Mutation notes on a 71-residue minibinder against a Cryobacterium ANTAR domain-containing protein

The surface covered here is mostly one stretch of target helix, with V80, Q83, A84, M87, L90 and A91 forming a largely greasy strip. Target residues A33 to P39 lie along one side. The charged residues R88, E92 and E93 sit around the far end, so that end is much more polar. The target is an ANTAR domain-containing protein from Cryobacterium, and the sequence used may be only one domain of it.

Target sequence: MCGACGATVYPDPVMGNEHTLRNRILVAQTVSAVYAGLPGAPRISALAAGWSVTSATGSISLCQTVADIWRALPVGSASVLQQALEMRALAEEPSGLSVRVVALGLDLTRQRLLAGTPR

The binder is a minibinder with two helices that both face this strip. In the starting model, helix 1 contributes F22, V25, M26, F29, N32 and V33, and helix 2 contributes F57, K60, F61, K64 and R67.

Starting binder sequence: HEEEEEEEEEALERMLEQLRRFLRVMRNFLRNVMREFPGGEGSPAARLRVISQAIDFFLKFIRKLLRRFLQ

The predicted pose of the binder on its target:
Amino acid sequence: MCGACGATVYPDPVMGNEHTLRNRILVAQTVSAVYAGLPGAPRISALAAGWSVTSATGSISLCQTVADIWRALPVGSASVLQQALEMRALAEEPSGLSVRVVALGLDLTRQRLLAGTPR
Amino acid sequence: HEEEEEEEEEALERMLEQLRRFLRVMRNFLRNVMREFPGGEGSPAARLRVISQAIDFFLKFIRKLLRRFLQ
């Protein structure tokens, strides 16, 4: 049974038991705000079971976890992205879904900086 | 009442330290955005949106600080 369909994937640690449409919209809004005004800003839409990420060139990625969203996004300038994430993290309440979303993005962006800069 | 004044000074110092950290990150962000996209040919509206979002984050940050300091 396990592994026969994607419907049995592991829960998203960021979403936890809060995988509702309202919270998926909040996640999309949180990530979008980080990219606001930056060149190549993607469009992120909440779907019934996850998200879609549409790049500036029109490519569409379907995402099931918050980590998938961050991995689908362009890095552009990693230092600019890191600073936007730091500002948002400092502005968030210390607990809640939005701060967990931002903290994951910051962690993944720092890992990309340490691993070198892809184009 | 001296203890209350000491606690208030410590809370104010923590608030000022957090404010300084945010402003430093915000200044560096705005500088790097202007530098990394140097063509000047990015939409003026896009640049205004970046500045506006940084201000929005700052206002949210200030509201958070004031809420914590006053409570």
């Amino acid at each position: 049974m396990c592994g026969a369909c994607g419907a049995t994937v592991y829960p998203d640690p960021v979403m936890g038991n809060e995988h509702t449409l309202r919270n998926r919209i909040l996640v999309a809004q949180t990530v979008s705000a980080v990219y606001a005004g930056l060149p190549g800003a993607p469009r992120i839409s909440a779907l019934a079971a996850g998200w879609s990420v549409t790049s500036a060139t029109g490519s569409i990625s379907l995402c099931q976890t918050v980590a998938d969203i961050w991995r689908a996004l362009p890095v552009g300038s990693a230092s600019v992205l890191q600073q936007a994430l730091e500002m948002r993290a400092l502005a968030e309440e210390p607990s809640g879904l939005s701060v967990r979303v931002v903290a994951l993005g910051l962690d993944l962006t720092r890992q990309r900086l340490l691993a070198g800069t892809p184009r | 009442h001296e203890e209350e004044e000491e606690e208030e000074e410590e809370a104010l110092e923590r608030m000022l330290e957090q404010l300084r950290r945010f402003l430093r990150v915000m200044r560096n962000f705005l500088r790097n955005v202007m530098r990394e996209f140097p063509g000047g040919e990015g939409s003026p509206a896009a640049r205004l949106r970046v500045i506006s979002q940084a201000i929005d984050f700052f206002l949210k940050f200030i509201r958070k600080l004031l809420r914590r300091f006053l409570q």

Every structure here is a model, and every verdict on binding comes from a computed estimate of the interface, not from an experiment. Each mutant was built on the current lead and compared with it.

1. The first mutant carried N32K and R68F. In the starting design, binder N32 on helix 1 hydrogen-bonded to target Q83, and binder R68 near the end of helix 2 lay against target P94. Predicted binding affinity following the two mutations turned out much lower, so the starting design remained the current lead. The model gave no trustworthy placement for either new side chain. K32 may have suffered from swapping a neutral amide for a charge, but the pair can't be separated.

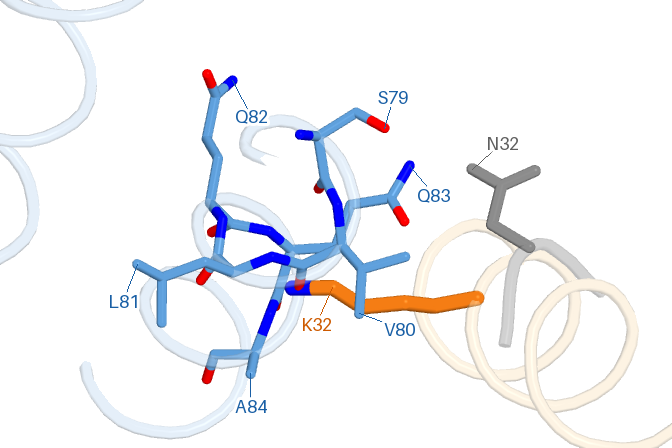
Close-up of N32K laid onto the earlier design's pose, with the old side chain gray, the new one orange and target residues S79, V80, L81, Q82, Q83 and A84 blue. The close-ups each come from a single predicted structure, whose polar contacts are dashed; the text counts only contacts that most of the models share.

2. Next came F22I with E36T, both on helix 1. Binder F22 sat on target M87 and L90, while binder E36 only grazed S77 and V80. With both mutations introduced, the complex with the target was predicted to be far weaker, and the lead was kept. No reliable contacts could be read for I22 or T36. Isoleucine has no aromatic ring and is smaller than phenylalanine, which may have mattered, though E36T could have contributed.

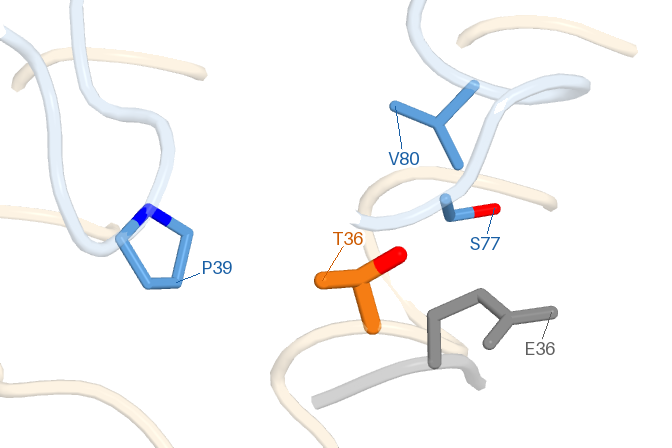
Close-up of E36T laid onto the earlier design's pose, with target residues P39, S77 and V80.

3. This mutant had a single mutation, M26D, on helix 1. Binder M26 rested on target M87. In the M26D variant, recognition of the target was predicted to be much poorer, and the lead did not change. The new pose was too uncertain to give contacts. The likely reason is polarity: a negative charge replaced a greasy side chain that had faced another greasy side chain.

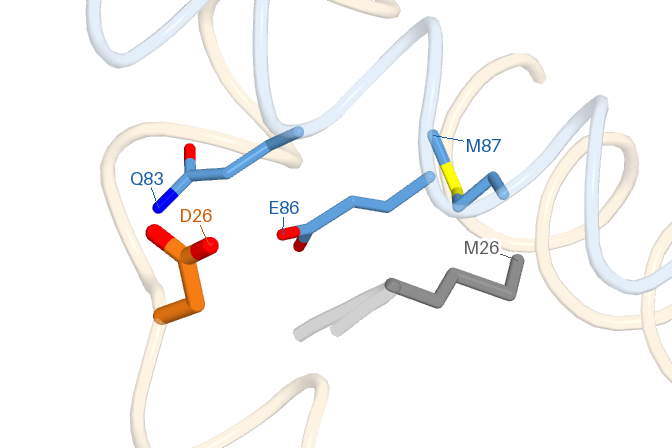
Close-up of M26D laid onto the earlier design's pose, with target residues Q83, E86 and M87.

4. F22S tested position 22 by itself. The phenylalanine it replaced covered target M87 and L90. Computed against the current lead, F22S came out strongly negative for binding, and the lead stayed put. S22 had no dependable placement. Serine is small and polar, so it probably could not replace the greasy surface that F22 offered those two residues.

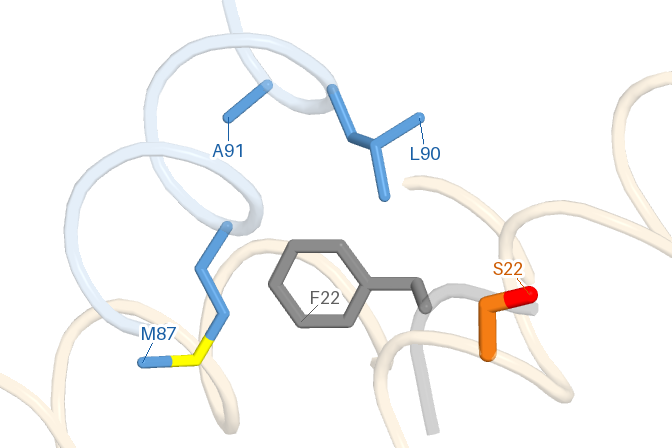
Close-up of F22S laid onto the earlier design's pose, with target residues M87, L90 and A91.

5. F29M changed the middle of helix 1. Binder F29 had the widest reach of any side chain in the design, touching target L38, V80, Q83, A84 and M87. The predicted interface for F29M was likely far worse than that of the current lead, which was kept. The model did not settle on a confident pose. Methionine is greasy too, so the loss of the aromatic ring is the plainest suspect.

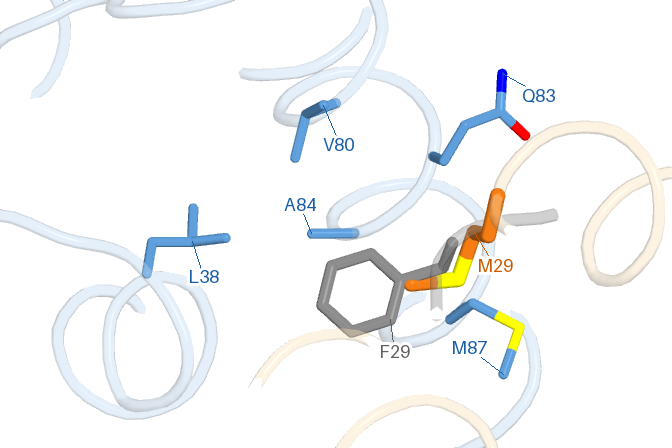
Close-up of F29M, with target residues L38, V80, Q83, A84 and M87.

6. F22M was paired with R68D. As before, binder F22 covered target M87 and L90, and binder R68 lay against P94. Predicted binding affinity following the pair turned out lower, by a plain rather than a large margin, and the lead was retained. M22 still touched M87 and L90, but D68 had no lasting contact. Elsewhere, binder A54 reached M87 and K60 formed a salt bridge with target E92, while K64 lost its packing against E93. One possible cost is an acidic D68 at the end of the site where the target is acidic, but the pair hides which mutation mattered.

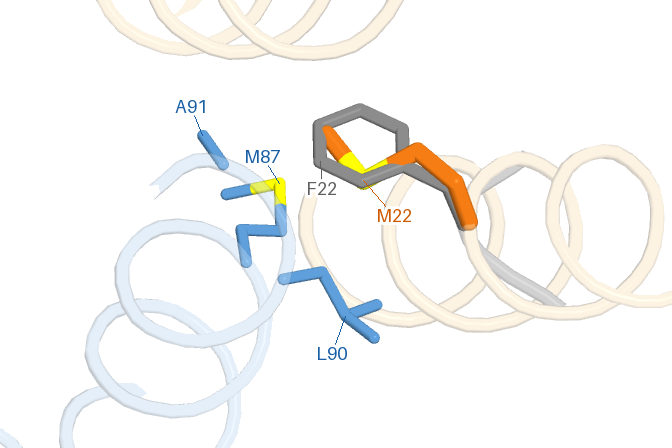
Close-up of F22M, with target residues M87, L90 and A91.

7. K60R was a single mutation on helix 2, where binder K60 lay against target A91. With K60R introduced, the complex with the target was predicted to be tighter, so this mutant became the current lead. R60 touched target R88 and A91 and formed a salt bridge with E92, and neighbouring K64 now packed against E92 as well. The gain probably reflects arginine's larger side chain and its pairing with an acid, even with the like charge of R88 close by.

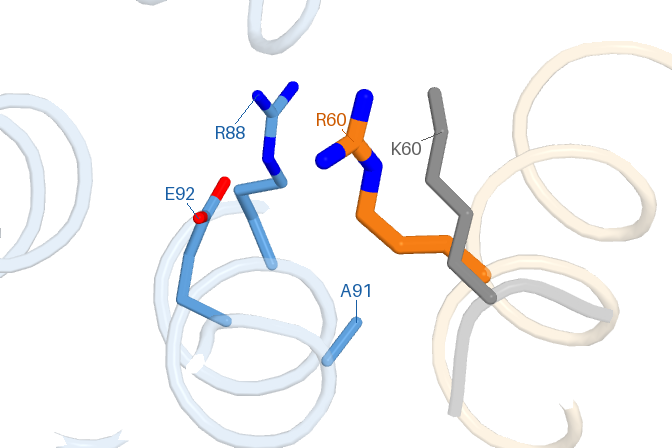
Close-up of K60R, with target residues R88, A91 and E92.

8. V25A and F29M were then made on the R60 lead. Binder V25 touched target Q83 and M87, and F29 still spanned L38, V80, Q83, A84 and M87. In this double variant, recognition of the target was predicted to be much poorer, and the R60 lead was kept. M29 held most of its contacts but lost L38, and A25 touched only E86. Binder N28 picked up Q83, but the hydrogen bonds from N32 to Q83 and from Q53 to the backbone of G37 disappeared, as did K64's packing on E92. Both new side chains lack bulk or aromaticity that the old ones had, and their shares can't be told apart.

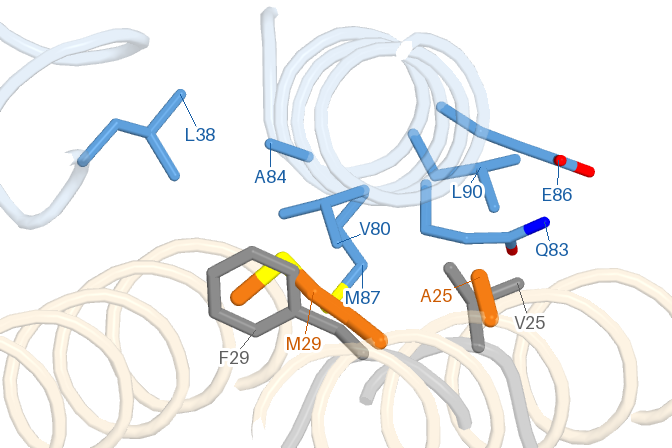
Close-up of F29M and V25A, with target residues L38, V80, Q83, A84, E86, M87 and L90.

9. F22L and F29R replaced two helix 1 phenylalanines at once. F22 covered target M87 and L90, and F29 covered L38, V80, Q83, A84 and M87. Computed against the current lead, the pair was strongly negative for binding, and the lead stood. Neither new residue had a trustworthy pose. Putting a charged arginine against the greasy strip is a likely problem, but F22L may have added to it.

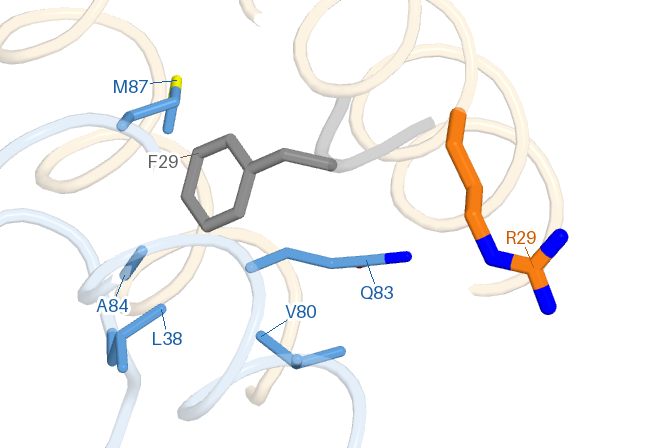
Close-up of F29R laid onto the earlier design's pose, with target residues L38, V80, Q83, A84 and M87.

10. F29H was tried alone, at the same broad contact with target L38, V80, Q83, A84 and M87. The predicted interface for F29H was likely far worse than that of the current lead, which was kept. No contacts could be assigned with confidence. Histidine is aromatic, but its ring is smaller and more polar, which may suit this greasy pocket badly.

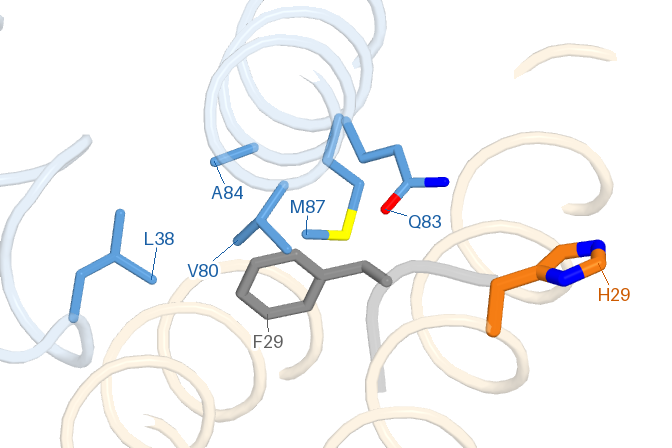
Close-up of F29H laid onto the earlier design's pose, with target residues L38, V80, Q83, A84 and M87.

11. N32L and F61I came together, one on each helix. Binder N32 hydrogen-bonded to target Q83, and binder F61 covered L90 and A91. Predicted binding affinity following both mutations turned out much lower, and the lead was unchanged. The pose was again unreliable. Leucine cannot make the side-chain hydrogen bond that asparagine made, and isoleucine lacks a ring, so either change could be to blame.

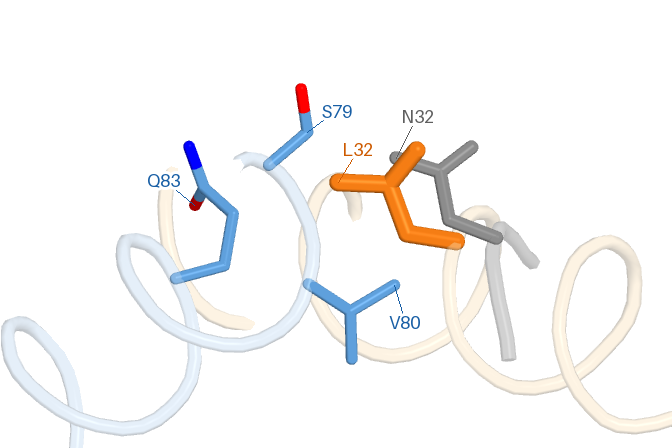
Close-up of N32L, with target residues S79, V80 and Q83.

12. R68T returned to the end of helix 2, where binder R68 had only a marginal touch on target P94. With R68T introduced, the complex with the target was predicted to be no different, and the lead was kept. T68 made no lasting contact. The simplest inference is that there was little contact to lose.

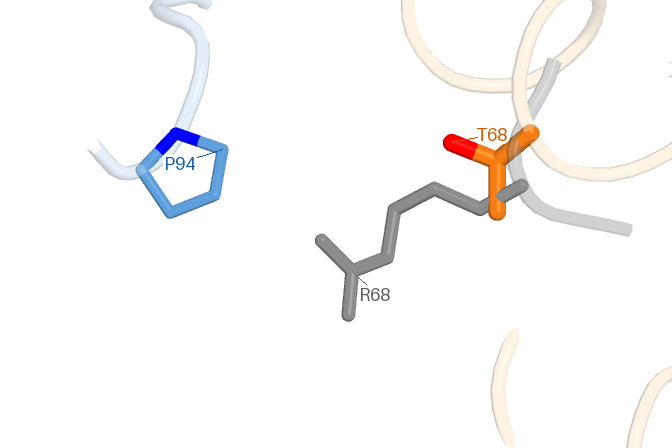
Close-up of R68T, with target residue P94.

13. F57Y added a hydroxyl to a helix 2 phenylalanine that touched target A33, M87 and R88. In the F57Y variant, recognition of the target was predicted to be poorer, and the lead was kept. Y57 hydrogen-bonded to the backbone of A33 and still touched M87 and R88. However, binder Q53 lost its hydrogen bond to the backbone of G37, and R60 lost its packing on R88 and A91. The added polar group may have cost more around it than its own hydrogen bond returned.

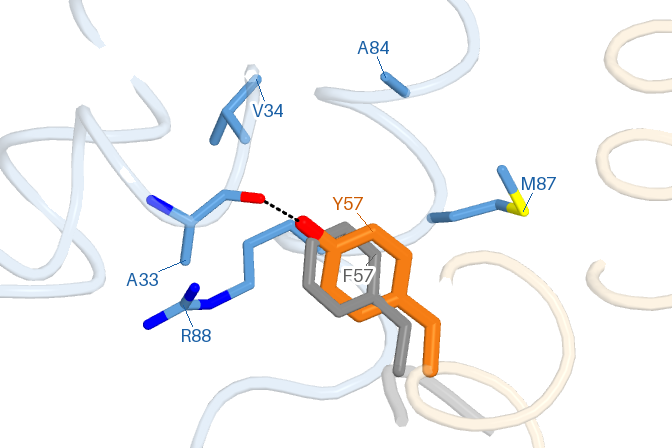
Close-up of F57Y, with target residues A33, V34, A84, M87 and R88.

14. F61V tested position 61 alone, where the phenylalanine covered target L90 and A91. Computed against the current lead, F61V was strongly negative for binding, and the lead was retained. V61 had no dependable placement. Valine is greasy but much smaller and has no ring, so it probably covers too little.

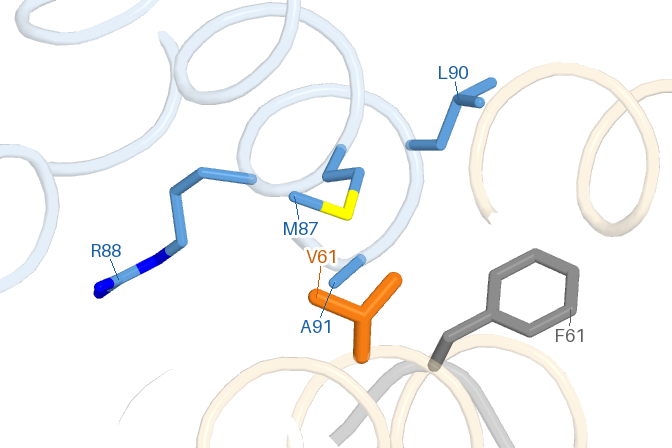
Close-up of F61V laid onto the earlier design's pose, with target residues M87, R88, L90 and A91.

15. E36R was combined with K64L. Binder E36 barely met target S77 and V80, whereas binder K64 hydrogen-bonded to the backbone of L90 and E92 and packed on E92. The predicted interface for the pair was likely far worse than that of the current lead, which stayed. No contacts could be read reliably. Leucine has neither the charge nor the hydrogen-bonding ability of lysine, a likely handicap beside acidic residues, though E36R is not cleared.

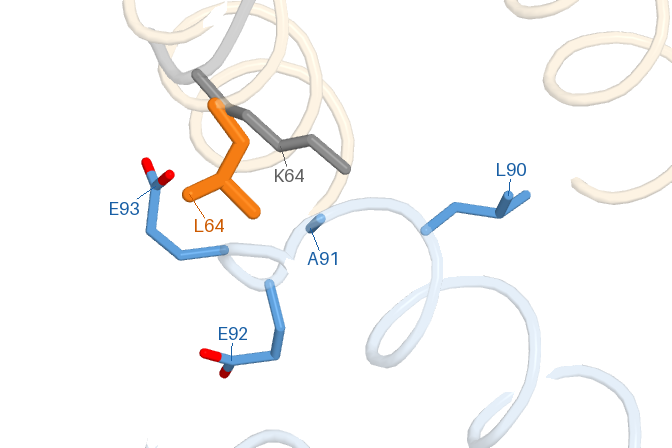
Close-up of K64L laid onto the earlier design's pose, with target residues L90, A91, E92 and E93.

16. F29Y was paired with G40R. Binder F29 met target L38, V80, Q83, A84 and M87, while G40, in the loop between the helices, had no lasting contact. Predicted binding affinity following the two mutations turned out higher, and this mutant became the current lead. Y29 kept every one of those contacts, and R40 still touched nothing steadily. Binder V25 gained L90, while V33 lost V80. Tyrosine keeps the large aromatic ring, which fits the result, but the contacts don't explain the improvement or show which mutation brought it.

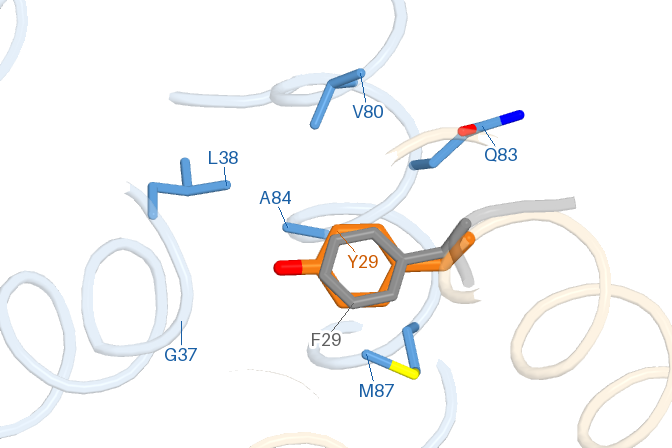
Close-up of F29Y, with target residues G37, L38, V80, Q83, A84 and M87.

17. N28R was made on the lead carrying R60, Y29 and R40. Binder N28, on helix 1, just brushed target Q83. With N28R introduced, the complex with the target was predicted to be no different, so the lead did not change. R28 packed more firmly on Q83. That extra contact with a neutral side chain apparently added little.

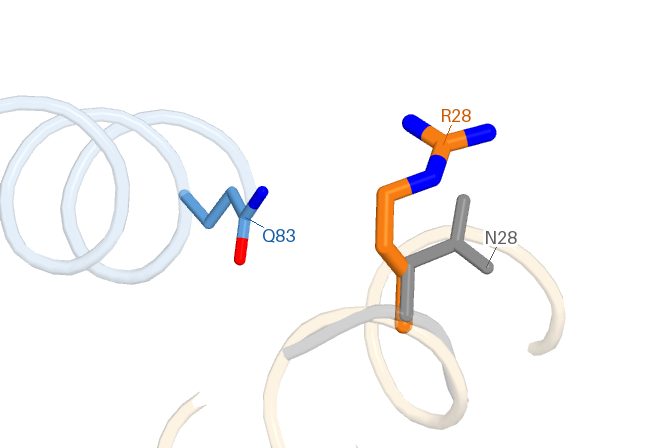
Close-up of N28R, with target residue Q83.

The overall best is therefore the mutant with K60R, F29Y and G40R, predicted to bind far better than the starting design.

Final binder sequence: HEEEEEEEEEALERMLEQLRRFLRVMRNYLRNVMREFPGREGSPAARLRVISQAIDFFLRFIRKLLRRFLQ

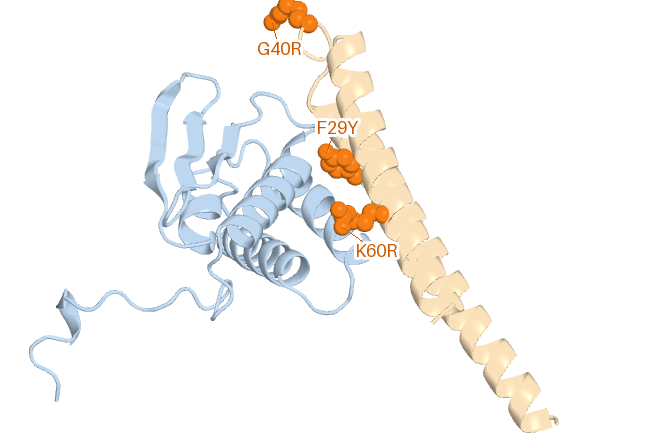
The whole final complex, with the target pale blue, the binder pale orange and the side chains that differ from the start shown as orange spheres.

What this target wants from a binder, as far as these predictions go, is a greasy, aromatic core with basic side chains at its acidic end. Position 29 carries the broadest contact, and the predictions favor a large ring there: phenylalanine and tyrosine served, while methionine and histidine did not, and arginine failed alongside F22L. Positions 22 and 61 also favor phenylalanine over F22S and F61V, and every other replacement tried there fell short in company with a second mutation. Position 57 favors phenylalanine over tyrosine, so a hydroxyl that is tolerated at 29 should not be assumed safe elsewhere. Position 26 should stay greasy, and an acid there is best avoided.

Near target E92 and E93, the predictions favor positive charge. Arginine at 60 is the clearest single gain, and keeping lysine at 64 looks wise, although its only replacement came with E36R. Asparagine at 32, bonded to target Q83, is also worth keeping, with the same caution, since both of its replacements came in pairs. Positions 28 and 68 look more forgiving: N28R and R68T changed little, though an acid at 68 remains doubtful. The value of arginine at 40 is still open, because it was never tested apart from F29Y.